The target is the flagellar protein FliT, shown here as a single chain: MEPLEKKIRLFRKMKELASQQQSCLEEDRLDDYFKLARQRDQLRSQIAMDERAAGHPSAEKRKGVNPTAGKEAMEMVEIIRLIRQIDAGIRETLIRKKESLSLEIREMRKGRTAMKGYRNQPQKNAKFIDRNG
The binder is a 74-residue minibinder, and its starting sequence was: MIEKAIKESEKGMSPRERKKIRLLMKLGLIEIFLPIMEYFLYFYAHGDSHDDEDEEEEEEEFFSFMKKLFKLLQ

Folding the sequences together gives this model.
């Protein structure tokens, strides 16, 4: 398999995993999200390792027929762009979910703290009754 | 340990409150992963090399730590 073709297949797989991560996040399936994150990191490591092993992939490897190389390079760039777009959407969803969840927890804690405060502060009502005096 | 401390801090919480707090903690852990992937993809979009050995070792330690934390937050 040509090195560029393999790289494109790895990035296509990464895009698929990113799309699955967006769905997992929207559905609060965070354990599945994390498993997909590990798989994406394994793909990142594979791509980096293949790049390191190639070190200096020479253009002379492609001096025969090159029209597919230009098309494949453009395809890889487009796949990377799509992955970045999906990841931007994941970040936006993550921020929104964290904000919404923090508000829910804060409201639950305000109710508990208010009830706890009334139990632990007996006879503080005298200050508020002094309005008549 | 950490596992025991988490369970002690969660005593007296309703199952609903515990679930929400654990979900928020998982979201925070997931948020840390995003910059790693953004950094990688940014350098690839610009044609830069990414052969840093120190970065690879840190990533393995990071994911091992993350896996432990996710197990504790089940």
């Amino acid at each position: 398999m040509e090195p560029l073709e393999k790289k494109i297949r790895l990035f296509r797989k990464m895009k698929e995993l990113a799309s699955q991560q967006q769905s997992c996040l929207e559905e609060d399936r965070l354990d599945d999200y994390f498993k997909l994150a590990r798989q994406r990191d394994q793909l990142r490591s594979q791509i980096a390792m293949d790049e390191r092993a190639a070190g200096h992939p020479s253009a002379e490897k492609r001096k025969g027929v090159n029209p597919t190389a230009g098309k494949e390079a453009m395809e890889m760039v487009e796949i990377i762009r799509l992955i970045r777009q999906i990841d931007a959407g994941i970040r936006e969803t993550l921020i929104r979910k964290k904000e919404s969840l923090s508000l829910e927890i804060r409201e639950m804690r305000k109710g508990r703290t208010a009830m706890k405060g009334y139990r632990n502060q007996p006879q503080k009502n005298a200050k508020f009754i002094d309005r008549n005096g | 340990m950490i596992e025991k401390a988490i369970k002690e801090s969660e005593k007296g919480m309703s199952p609903r409150e515990r679930k929400k707090i654990r979900l928020l903690m998982k979201l925070g852990l997931i948020e840390i992963f995003l910059p790693i992937m953004e950094y990688f993809l940014y350098f690839y979009a610009h044609g830069d090399s990414h052969d840093d050995e120190d970065e690879e070792e840190e990533e393995e330690e990071f994911f091992s730590f993350m896996k432990k934390l996710f197990k504790l937050l089940q």

FliT is a bacterial chaperone for the protein that caps the flagellar filament. The site lies on its helices, where apolar residues (Phe11, Leu30, Phe34, Ile80, Ile90, Leu94, Leu101, Ile105) sit among many charged ones (Lys7, Arg40, Asp41, Arg44, Arg84, Asp87, Lys98, Glu104). The binder met this surface mostly through its second helix, with support from its third. The structures and the binding effects below were all computed; they are plausible, but they are predictions and not measurements.

## Trial 1: Ile30 to Thr, Phe70 to Val

With Ile30 to Thr in helix 2 and Phe70 to Val in helix 3, computed binding went down, and the parent sequence stayed as it was. Ile30 had rested against the target's Leu30, Tyr33 and Leu94. Thr30 gained a hydrogen bond to Tyr33 and touched Phe34, but lost both leucines. Phe70 had covered the target's Leu30 and Phe34, whereas Val70 made no steady contact. The loss of apolar cover probably outweighed the new hydrogen bond, though the pair cannot be separated.

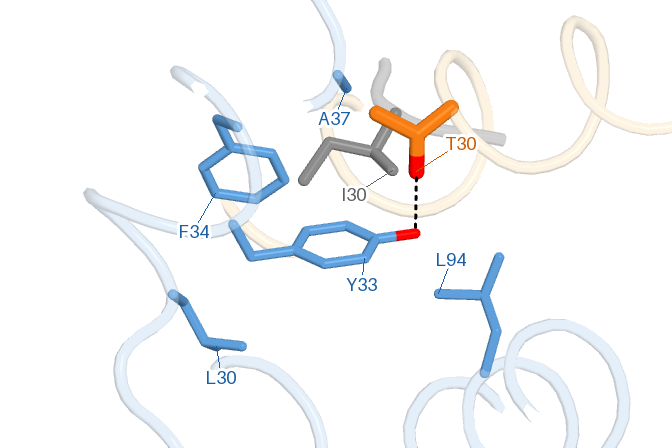
Close-up of binder Ile30 to Thr, with the old side chain in gray, the new one in orange and target residues Leu30, Tyr33, Phe34, Ala37 and Leu94 in blue. Throughout, dashed lines are the polar contacts of just the one model drawn; the description keeps to bonds found in a majority of the models.

## Trial 2: Lys7 to Gln, Ile30 to Gln

Lys7 to Gln in helix 1, together with Ile30 to Gln, was predicted to boost binding, and both substitutions were carried into the parent sequence. Residue 7 of the binder had no steady target contact before or after. Gln30 hydrogen-bonded to the target's Tyr33, as Thr30 had, but it also touched Phe34 and kept Leu94. A longer polar side chain may suit this spot because it can satisfy Tyr33 and still cover the apolar neighbors.

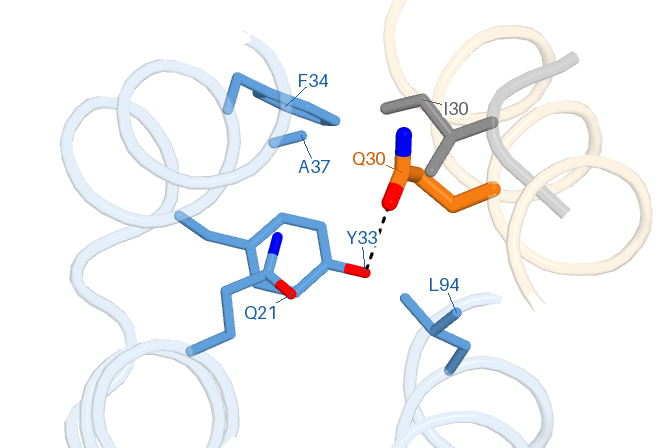
Close-up of binder Ile30 to Gln, the old binder laid onto the new pose, with target residues Gln21, Tyr33, Phe34, Ala37 and Leu94.

## Trial 3: Ile21 to Thr, Leu27 to Pro

The mutant with Ile21 to Thr and Leu27 to Pro, both in helix 2, was far less likely to bind, by the model, and was dropped. In the parent sequence, Ile21 packed against the target's Ile105, and Leu27 lay along Lys97 and Lys98. The mutant was not placed on the target with any confidence, so it has no new contacts to compare. Proline disrupts helices, which may well have contributed, but Thr21 also gave up apolar surface.

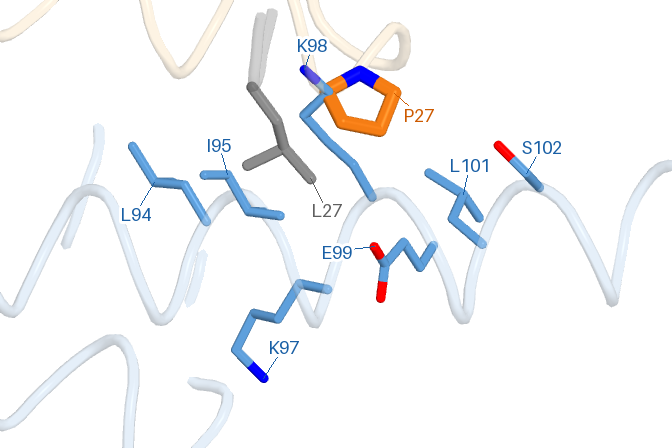
Close-up of binder Leu27 to Pro, the variant laid onto the earlier design's pose, with target residues Leu94, Ile95, Lys97, Lys98, Glu99, Leu101 and Ser102.

## Trial 4: Glu31 to Asn, Glu59 to Thr

Swapping Glu31 to Asn in helix 2 and Glu59 to Thr in helix 3 made predicted affinity fall sharply, so neither was kept. Glu31 had formed a salt bridge with the target's Lys98 while touching Leu94, and Glu59 had paired with Arg44. Both replacements are uncharged, and the model lost its confident placement of the binder. Losing two negative charges opposite basic residues is a likely reason.

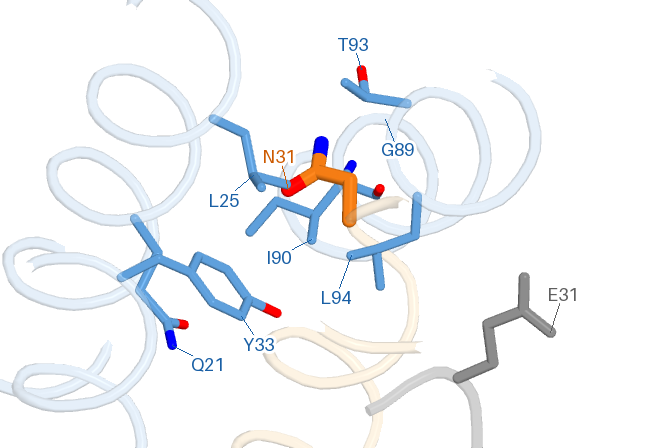
Close-up of binder Glu31 to Asn, the variant laid onto the earlier design's pose, with target residues Gln21, Leu25, Tyr33, Gly89, Ile90, Thr93 and Leu94.

## Trial 5: Leu24 to Ile, Tyr44 to Val

Leu24 to Ile and Tyr44 to Val, both in helix 2, were together predicted to be beneficial, and both joined the parent sequence. Ile24 kept its contact with the target's Leu101 but let go of Lys98. Tyr44 had touched Ile47, Ala48 and Glu51, with its backbone hydrogen-bonded to Lys7. Val44 instead packed against Lys7, Phe11, Ile47 and Glu51. A compact apolar side chain may sit better beside Phe11 and Ile47, though the gain belongs to the pair.

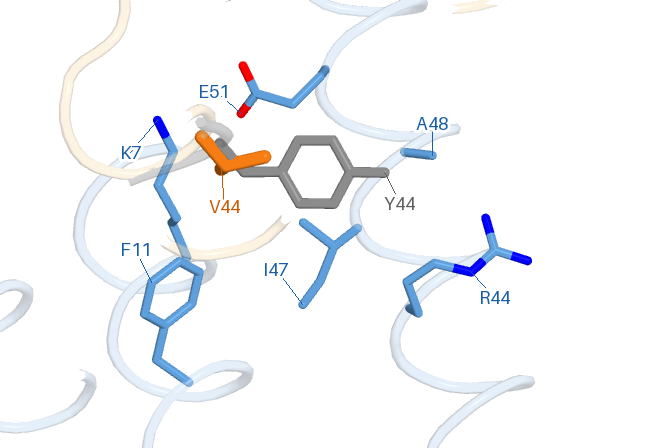
Close-up of binder Tyr44 to Val, with target residues Lys7, Phe11, Arg44, Ile47, Ala48 and Glu51.

## Trial 6: Gln30 to Met, Leu41 to Tyr

The mutant combining Gln30 to Met with Leu41 to Tyr was predicted to diminish binding, and the parent sequence was retained. Met30 regained the target's Leu94 and reached Ala37, but gave up the hydrogen bond to Tyr33. Leu41 had nestled against Phe11, Met14 and Ile80. Tyr41 lost Met14, yet added Ile83, Arg84 and hydrogen bonds to Arg40 and Asp87. The contact list looks richer, so it does not explain the decline by itself; the lost bond to Tyr33 may be part of it.

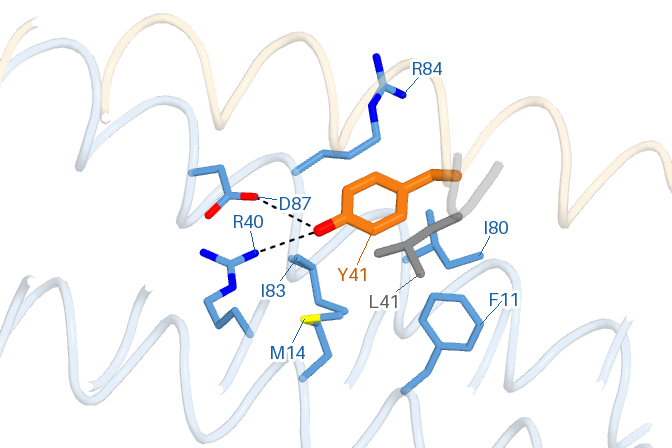
Close-up of binder Leu41 to Tyr, with target residues Phe11, Met14, Arg40, Ile80, Ile83, Arg84 and Asp87.

## Trial 7: Ala45 to Ile, Gln74 to Asn

Ala45 to Ile, near the end of helix 2, and Gln74 to Asn, in the C-terminal loop, were predicted to be neutral as a pair, and the parent sequence was left unchanged. Ala45 had touched only the target's Phe11; Ile45 added Met76, Val77 and Ile80. Residue 74 made no steady contact either way. The extra apolar contacts brought no predicted gain, and the contacts do not show why.

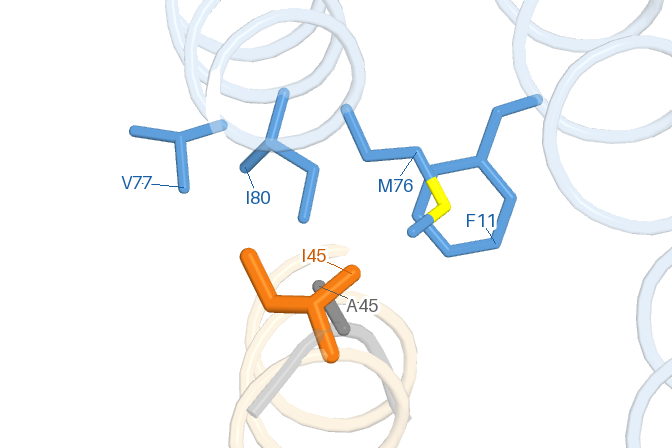
Close-up of binder Ala45 to Ile, with target residues Phe11, Met76, Val77 and Ile80.

## Trial 8: Leu27 to Phe, Phe70 to Met

With Leu27 to Phe in helix 2 and Phe70 to Met in helix 3, computed binding dropped steeply, and the mutant was set aside. Leu27 had packed against the target's Phe34, Leu94, Lys97 and Lys98, and Phe70 had also rested on Phe34. No reliable placement survived. Phe27 is still apolar, so its larger size is a more likely problem than its polarity, though Met70 may share the blame.

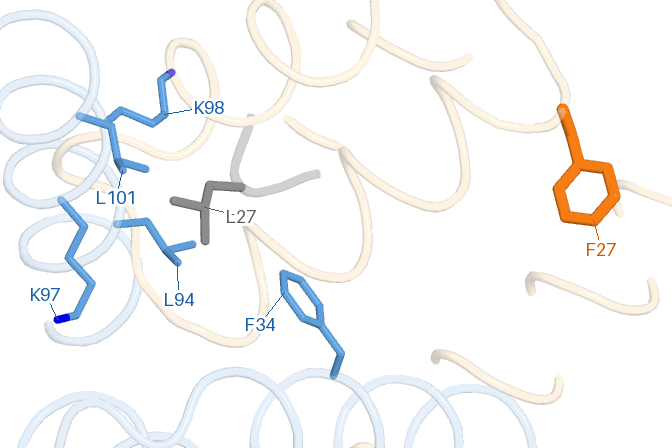
Close-up of binder Leu27 to Phe, the variant laid onto the earlier design's pose, with target residues Phe34, Leu94, Lys97, Lys98 and Leu101.

## Trial 9: Glu31 to Met, Ala45 to Ile

Glu31 to Met alongside Ala45 to Ile was predicted to be strongly deleterious, and the parent sequence stood. Met31 still touched the target's Leu94 and Lys98 and added Ile95, but the salt bridge to Lys98 was gone. Ile45 again packed on Val77 and Ile80. Because Ile45 had been neutral beside Asn74, suspicion falls on Met31, and the lost charge pairing is the likeliest reason.

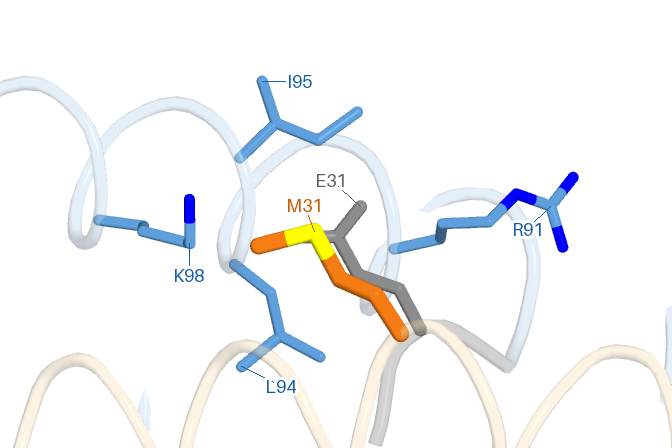
Close-up of binder Glu31 to Met, with target residues Arg91, Leu94, Ile95 and Lys98.

## Trial 10: Pro35 to Asp, Leu41 to Tyr

For the mutant with Pro35 to Asp and Leu41 to Tyr, both in helix 2, predicted affinity fell, and neither substitution was kept. Asp35 exchanged Pro35's packing on the target's Arg91 for a salt bridge with it. Tyr41 made the same contacts as in its earlier appearance, including hydrogen bonds to Arg40 and Asp87. Nothing in these local contacts accounts for the loss, but Tyr41 had now lowered computed binding in two different pairs.

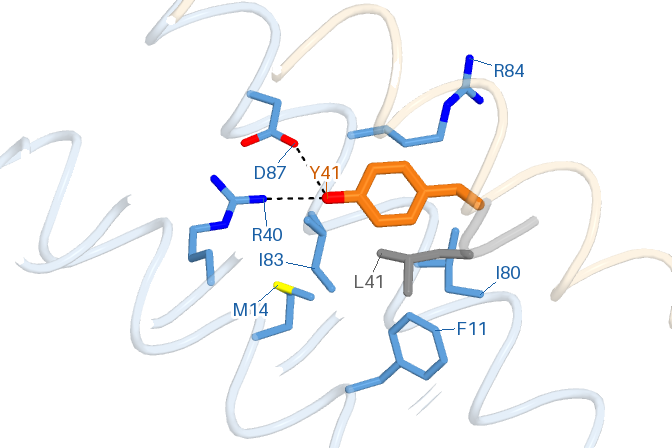
Close-up of binder Leu41 to Tyr, in the mutant that also carries Pro35 to Asp, with target residues Phe11, Met14, Arg40, Ile80, Ile83, Arg84 and Asp87.

## Trial 11: Glu38 to Gln, Phe70 to Tyr

Glu38 to Gln in helix 2 and Phe70 to Tyr in helix 3 left computed binding essentially level, and the parent sequence was not replaced. Glu38 had bridged to the target's Arg84 while lying uncomfortably near another negative charge, Asp87. Gln38 lost the salt bridge but hydrogen-bonded to Asp87, a trade that may roughly balance. Tyr70 held on to Phe34, as an aromatic replacement plausibly would.

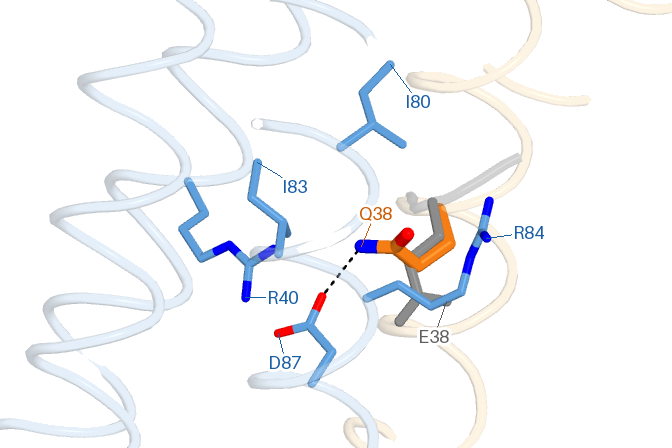
Close-up of binder Glu38 to Gln, with target residues Arg40, Ile80, Ile83, Arg84 and Asp87.

## Trial 12: Leu41 to Arg, Phe63 to Asp

Leu41 to Arg in helix 2, paired with Phe63 to Asp in helix 3, made the binder much less likely to bind, by the model, and went no further. Leu41 had been in contact with the target's Phe11, Met14 and Ile80, and Phe63 had packed on Arg44. The mutant had no trustworthy placement. A positive charge suits that apolar trio poorly, which probably hurt, while Asp63's opposite charge to Arg44 evidently did not rescue the pair.

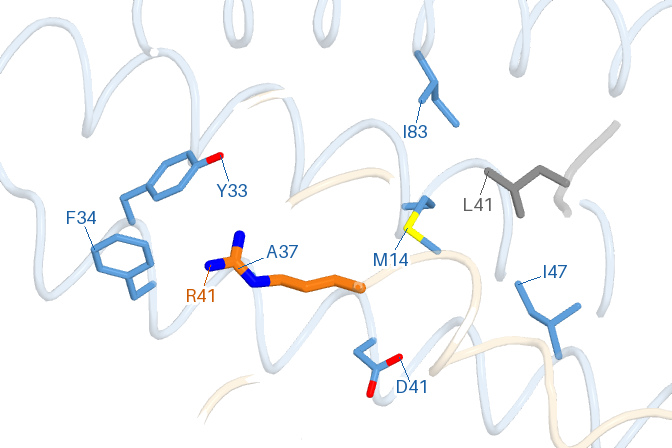
Close-up of binder Leu41 to Arg, the variant laid onto the earlier design's pose, with target residues Met14, Tyr33, Phe34, Ala37, Asp41, Ile47 and Ile83.

## Trial 13: Leu34 to Gln, Phe63 to Gly

Leu34 to Gln in helix 2 and Phe63 to Gly in helix 3 sent computed binding far down, and the parent sequence remained. Leu34 had covered the target's Ile90 and touched Asp87; Phe63 had again packed on Arg44. Confidence in the placement disappeared. Gln34 is polar and Gly63 has no side chain to offer, so lost apolar surface is a reasonable inference for the pair.

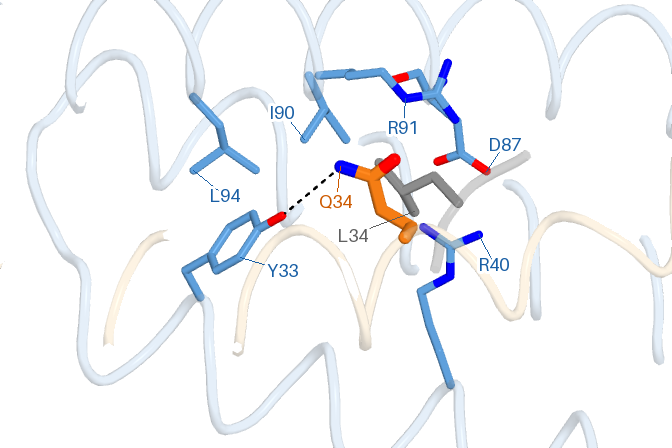
Close-up of binder Leu34 to Gln, with target residues Tyr33, Arg40, Asp87, Ile90, Arg91 and Leu94.

## Trial 14: Leu27 to Phe, Glu56 to Tyr

Leu27 to Phe, here with Glu56 to Tyr at the start of helix 3, was predicted to be severely deleterious, and both were discarded. Glu56 had hydrogen-bonded to the target's His56, while Leu27 had the same neighbors as before. Once more, no dependable placement emerged. Phe27 had now failed in the model with two different partners, which fits the idea that it is too large here.

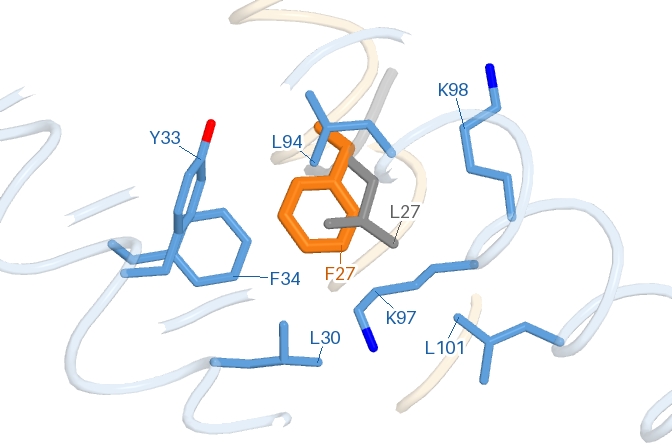
Close-up of binder Leu27 to Phe, in the mutant that also carries Glu56 to Tyr, laid onto the earlier design's pose, with target residues Leu30, Tyr33, Phe34, Leu94, Lys97, Lys98 and Leu101.

## Trial 15: Gln30 to Glu, Asp48 to Pro

With Gln30 to Glu in helix 2 and Asp48 to Pro in the following loop, predicted affinity collapsed, and the parent sequence was kept. Gln30 had hydrogen-bonded to the target's Tyr33 and packed on Phe34; Asp48 had touched nothing steadily. The model could not settle the mutant on the site. A negative charge beside those aromatic residues may be unwelcome, but the loop proline could equally have disturbed the fold.

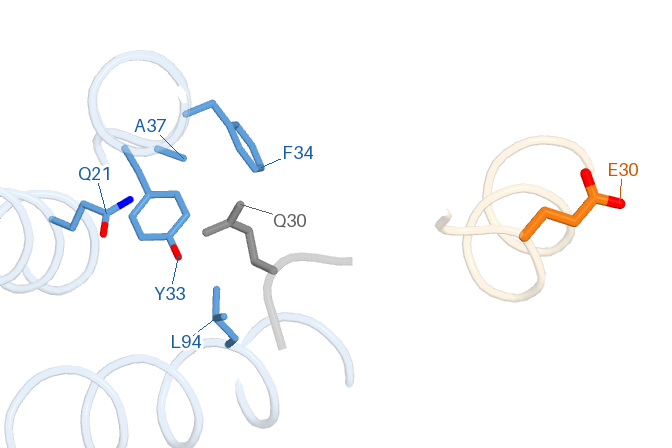
Close-up of binder Gln30 to Glu, the variant laid onto the earlier design's pose, with target residues Gln21, Tyr33, Phe34, Ala37 and Leu94.

## Trial 16: Ala45 to Ser, Phe63 to Tyr

Ala45 to Ser in helix 2 and Phe63 to Tyr in helix 3 were predicted to weaken binding, and neither was adopted. Ser45 still touched the target's Phe11, and Tyr63 still packed on Arg44. The contacts were unchanged and do not explain the result. Both substitutions add a hydroxyl group, and its cost near the interface is only a possible reason.

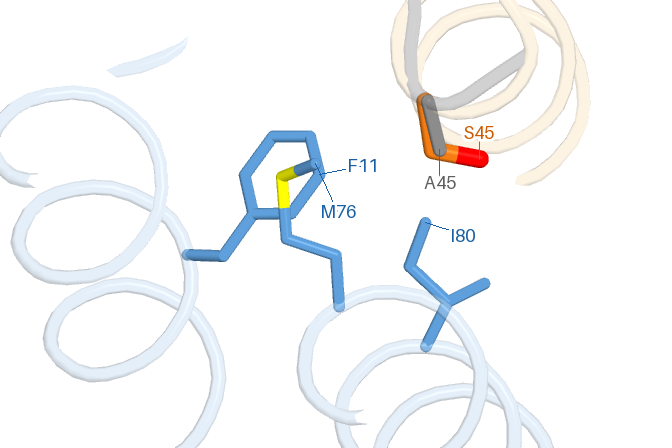
Close-up of binder Ala45 to Ser, with target residues Phe11, Met76 and Ile80.

## Trial 17: Phe33 to Leu, Asp51 to Asn

Phe33 to Leu in helix 2, with Asp51 to Asn in the loop, brought a large fall in computed binding, and the parent sequence held. Phe33 had packed on the target's Asp41, and the smaller Leu33 found no steady partner. Residue 51 had none before or after. Contacts elsewhere also slipped: Met37 lost the target's Met14, and Phe70 lost Phe34. The lost aromatic bulk at position 33 is the likelier cause, though not an isolated one.

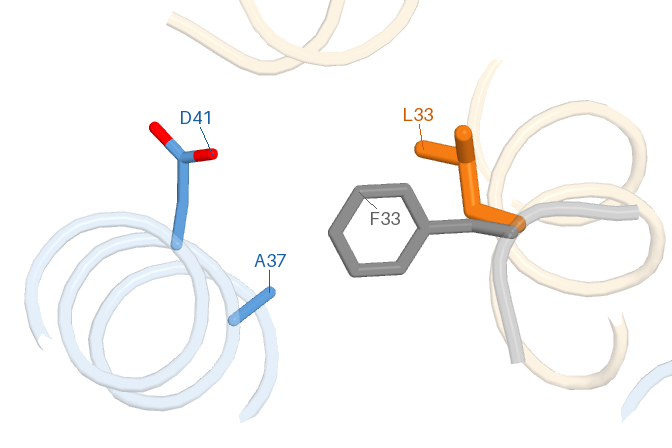
Close-up of binder Phe33 to Leu, with target residues Ala37 and Asp41.

## Trial 18: Leu34 to Tyr, Ala45 to Tyr

Leu34 to Tyr and Ala45 to Tyr, both in helix 2, were predicted to diminish binding greatly, and the mutant was rejected. Leu34 had packed on the target's Asp87 and Ile90, and Ala45 on Phe11. Neither tyrosine could be placed with confidence. Two much larger side chains on the same helix may simply have been too bulky, but the pair does not show which mattered more.

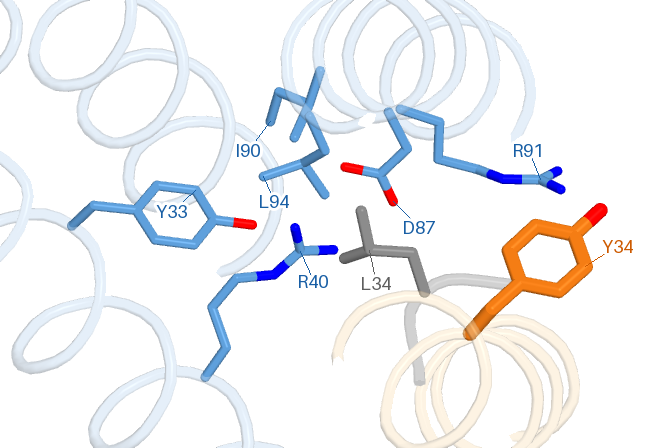
Close-up of binder Leu34 to Tyr, the variant laid onto the earlier design's pose, with target residues Tyr33, Arg40, Asp87, Ile90, Arg91 and Leu94.

## The best design

The best design overall was the mutant from trial 5, carrying Lys7 to Gln, Leu24 to Ile, Ile30 to Gln and Tyr44 to Val. It was predicted to bind far better than the starting design, and its sequence was: MIEKAIQESEKGMSPRERKKIRLIMKLGLQEIFLPIMEYFLYFVAHGDSHDDEDEEEEEEEFFSFMKKLFKLLQ

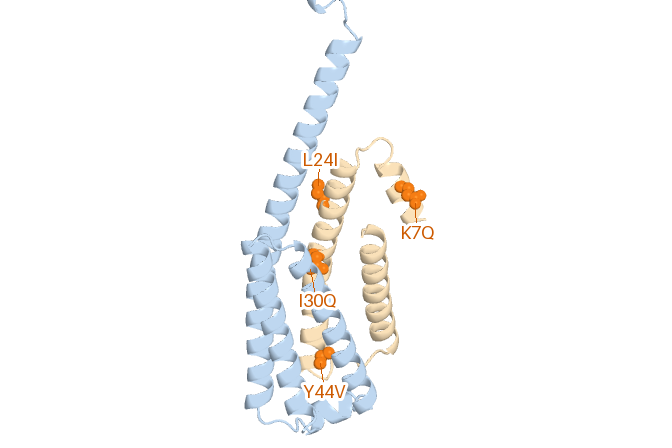
The whole final complex, with the target in pale blue, the binder in pale orange and the side chains that differ from the start as orange spheres.

## What this target wants from a binder

The predictions favor a second helix that is apolar where FliT is apolar and charged where it is charged. Leucine looked best at binder positions 27, 34 and 41, facing the target's Leu94, Ile90 and Phe11 respectively. Proline or phenylalanine at 27, glutamine or tyrosine at 34, and tyrosine or arginine at 41 all came with losses, although always in pairs. Isoleucine at 24 and valine at 44 arrived together in a predicted improvement.

Position 30 favored glutamine, which can bond to the target's Tyr33 and still cover Phe34; threonine, methionine and glutamate all appeared in weaker mutants. Position 31 favored glutamate opposite Lys98, since both uncharged replacements accompanied large losses. Position 38 seemed more tolerant, with glutamate and glutamine about equal.

Aromatic side chains looked valuable at 33 and 63, near the target's Asp41 and Arg44, although tyrosine at 63 appeared in a weaker pair. At 70, against Phe34, phenylalanine or tyrosine served, while valine and methionine came with losses. Position 45 accepted alanine or isoleucine in the model, but tyrosine there was part of a steep decline.

The predictions therefore advise against oversized side chains at 27, charge at 41, loss of the negative charge at 31 and proline within the binding helix. Because the substitutions came in pairs, each of these remains a strong suspicion, not an isolated effect.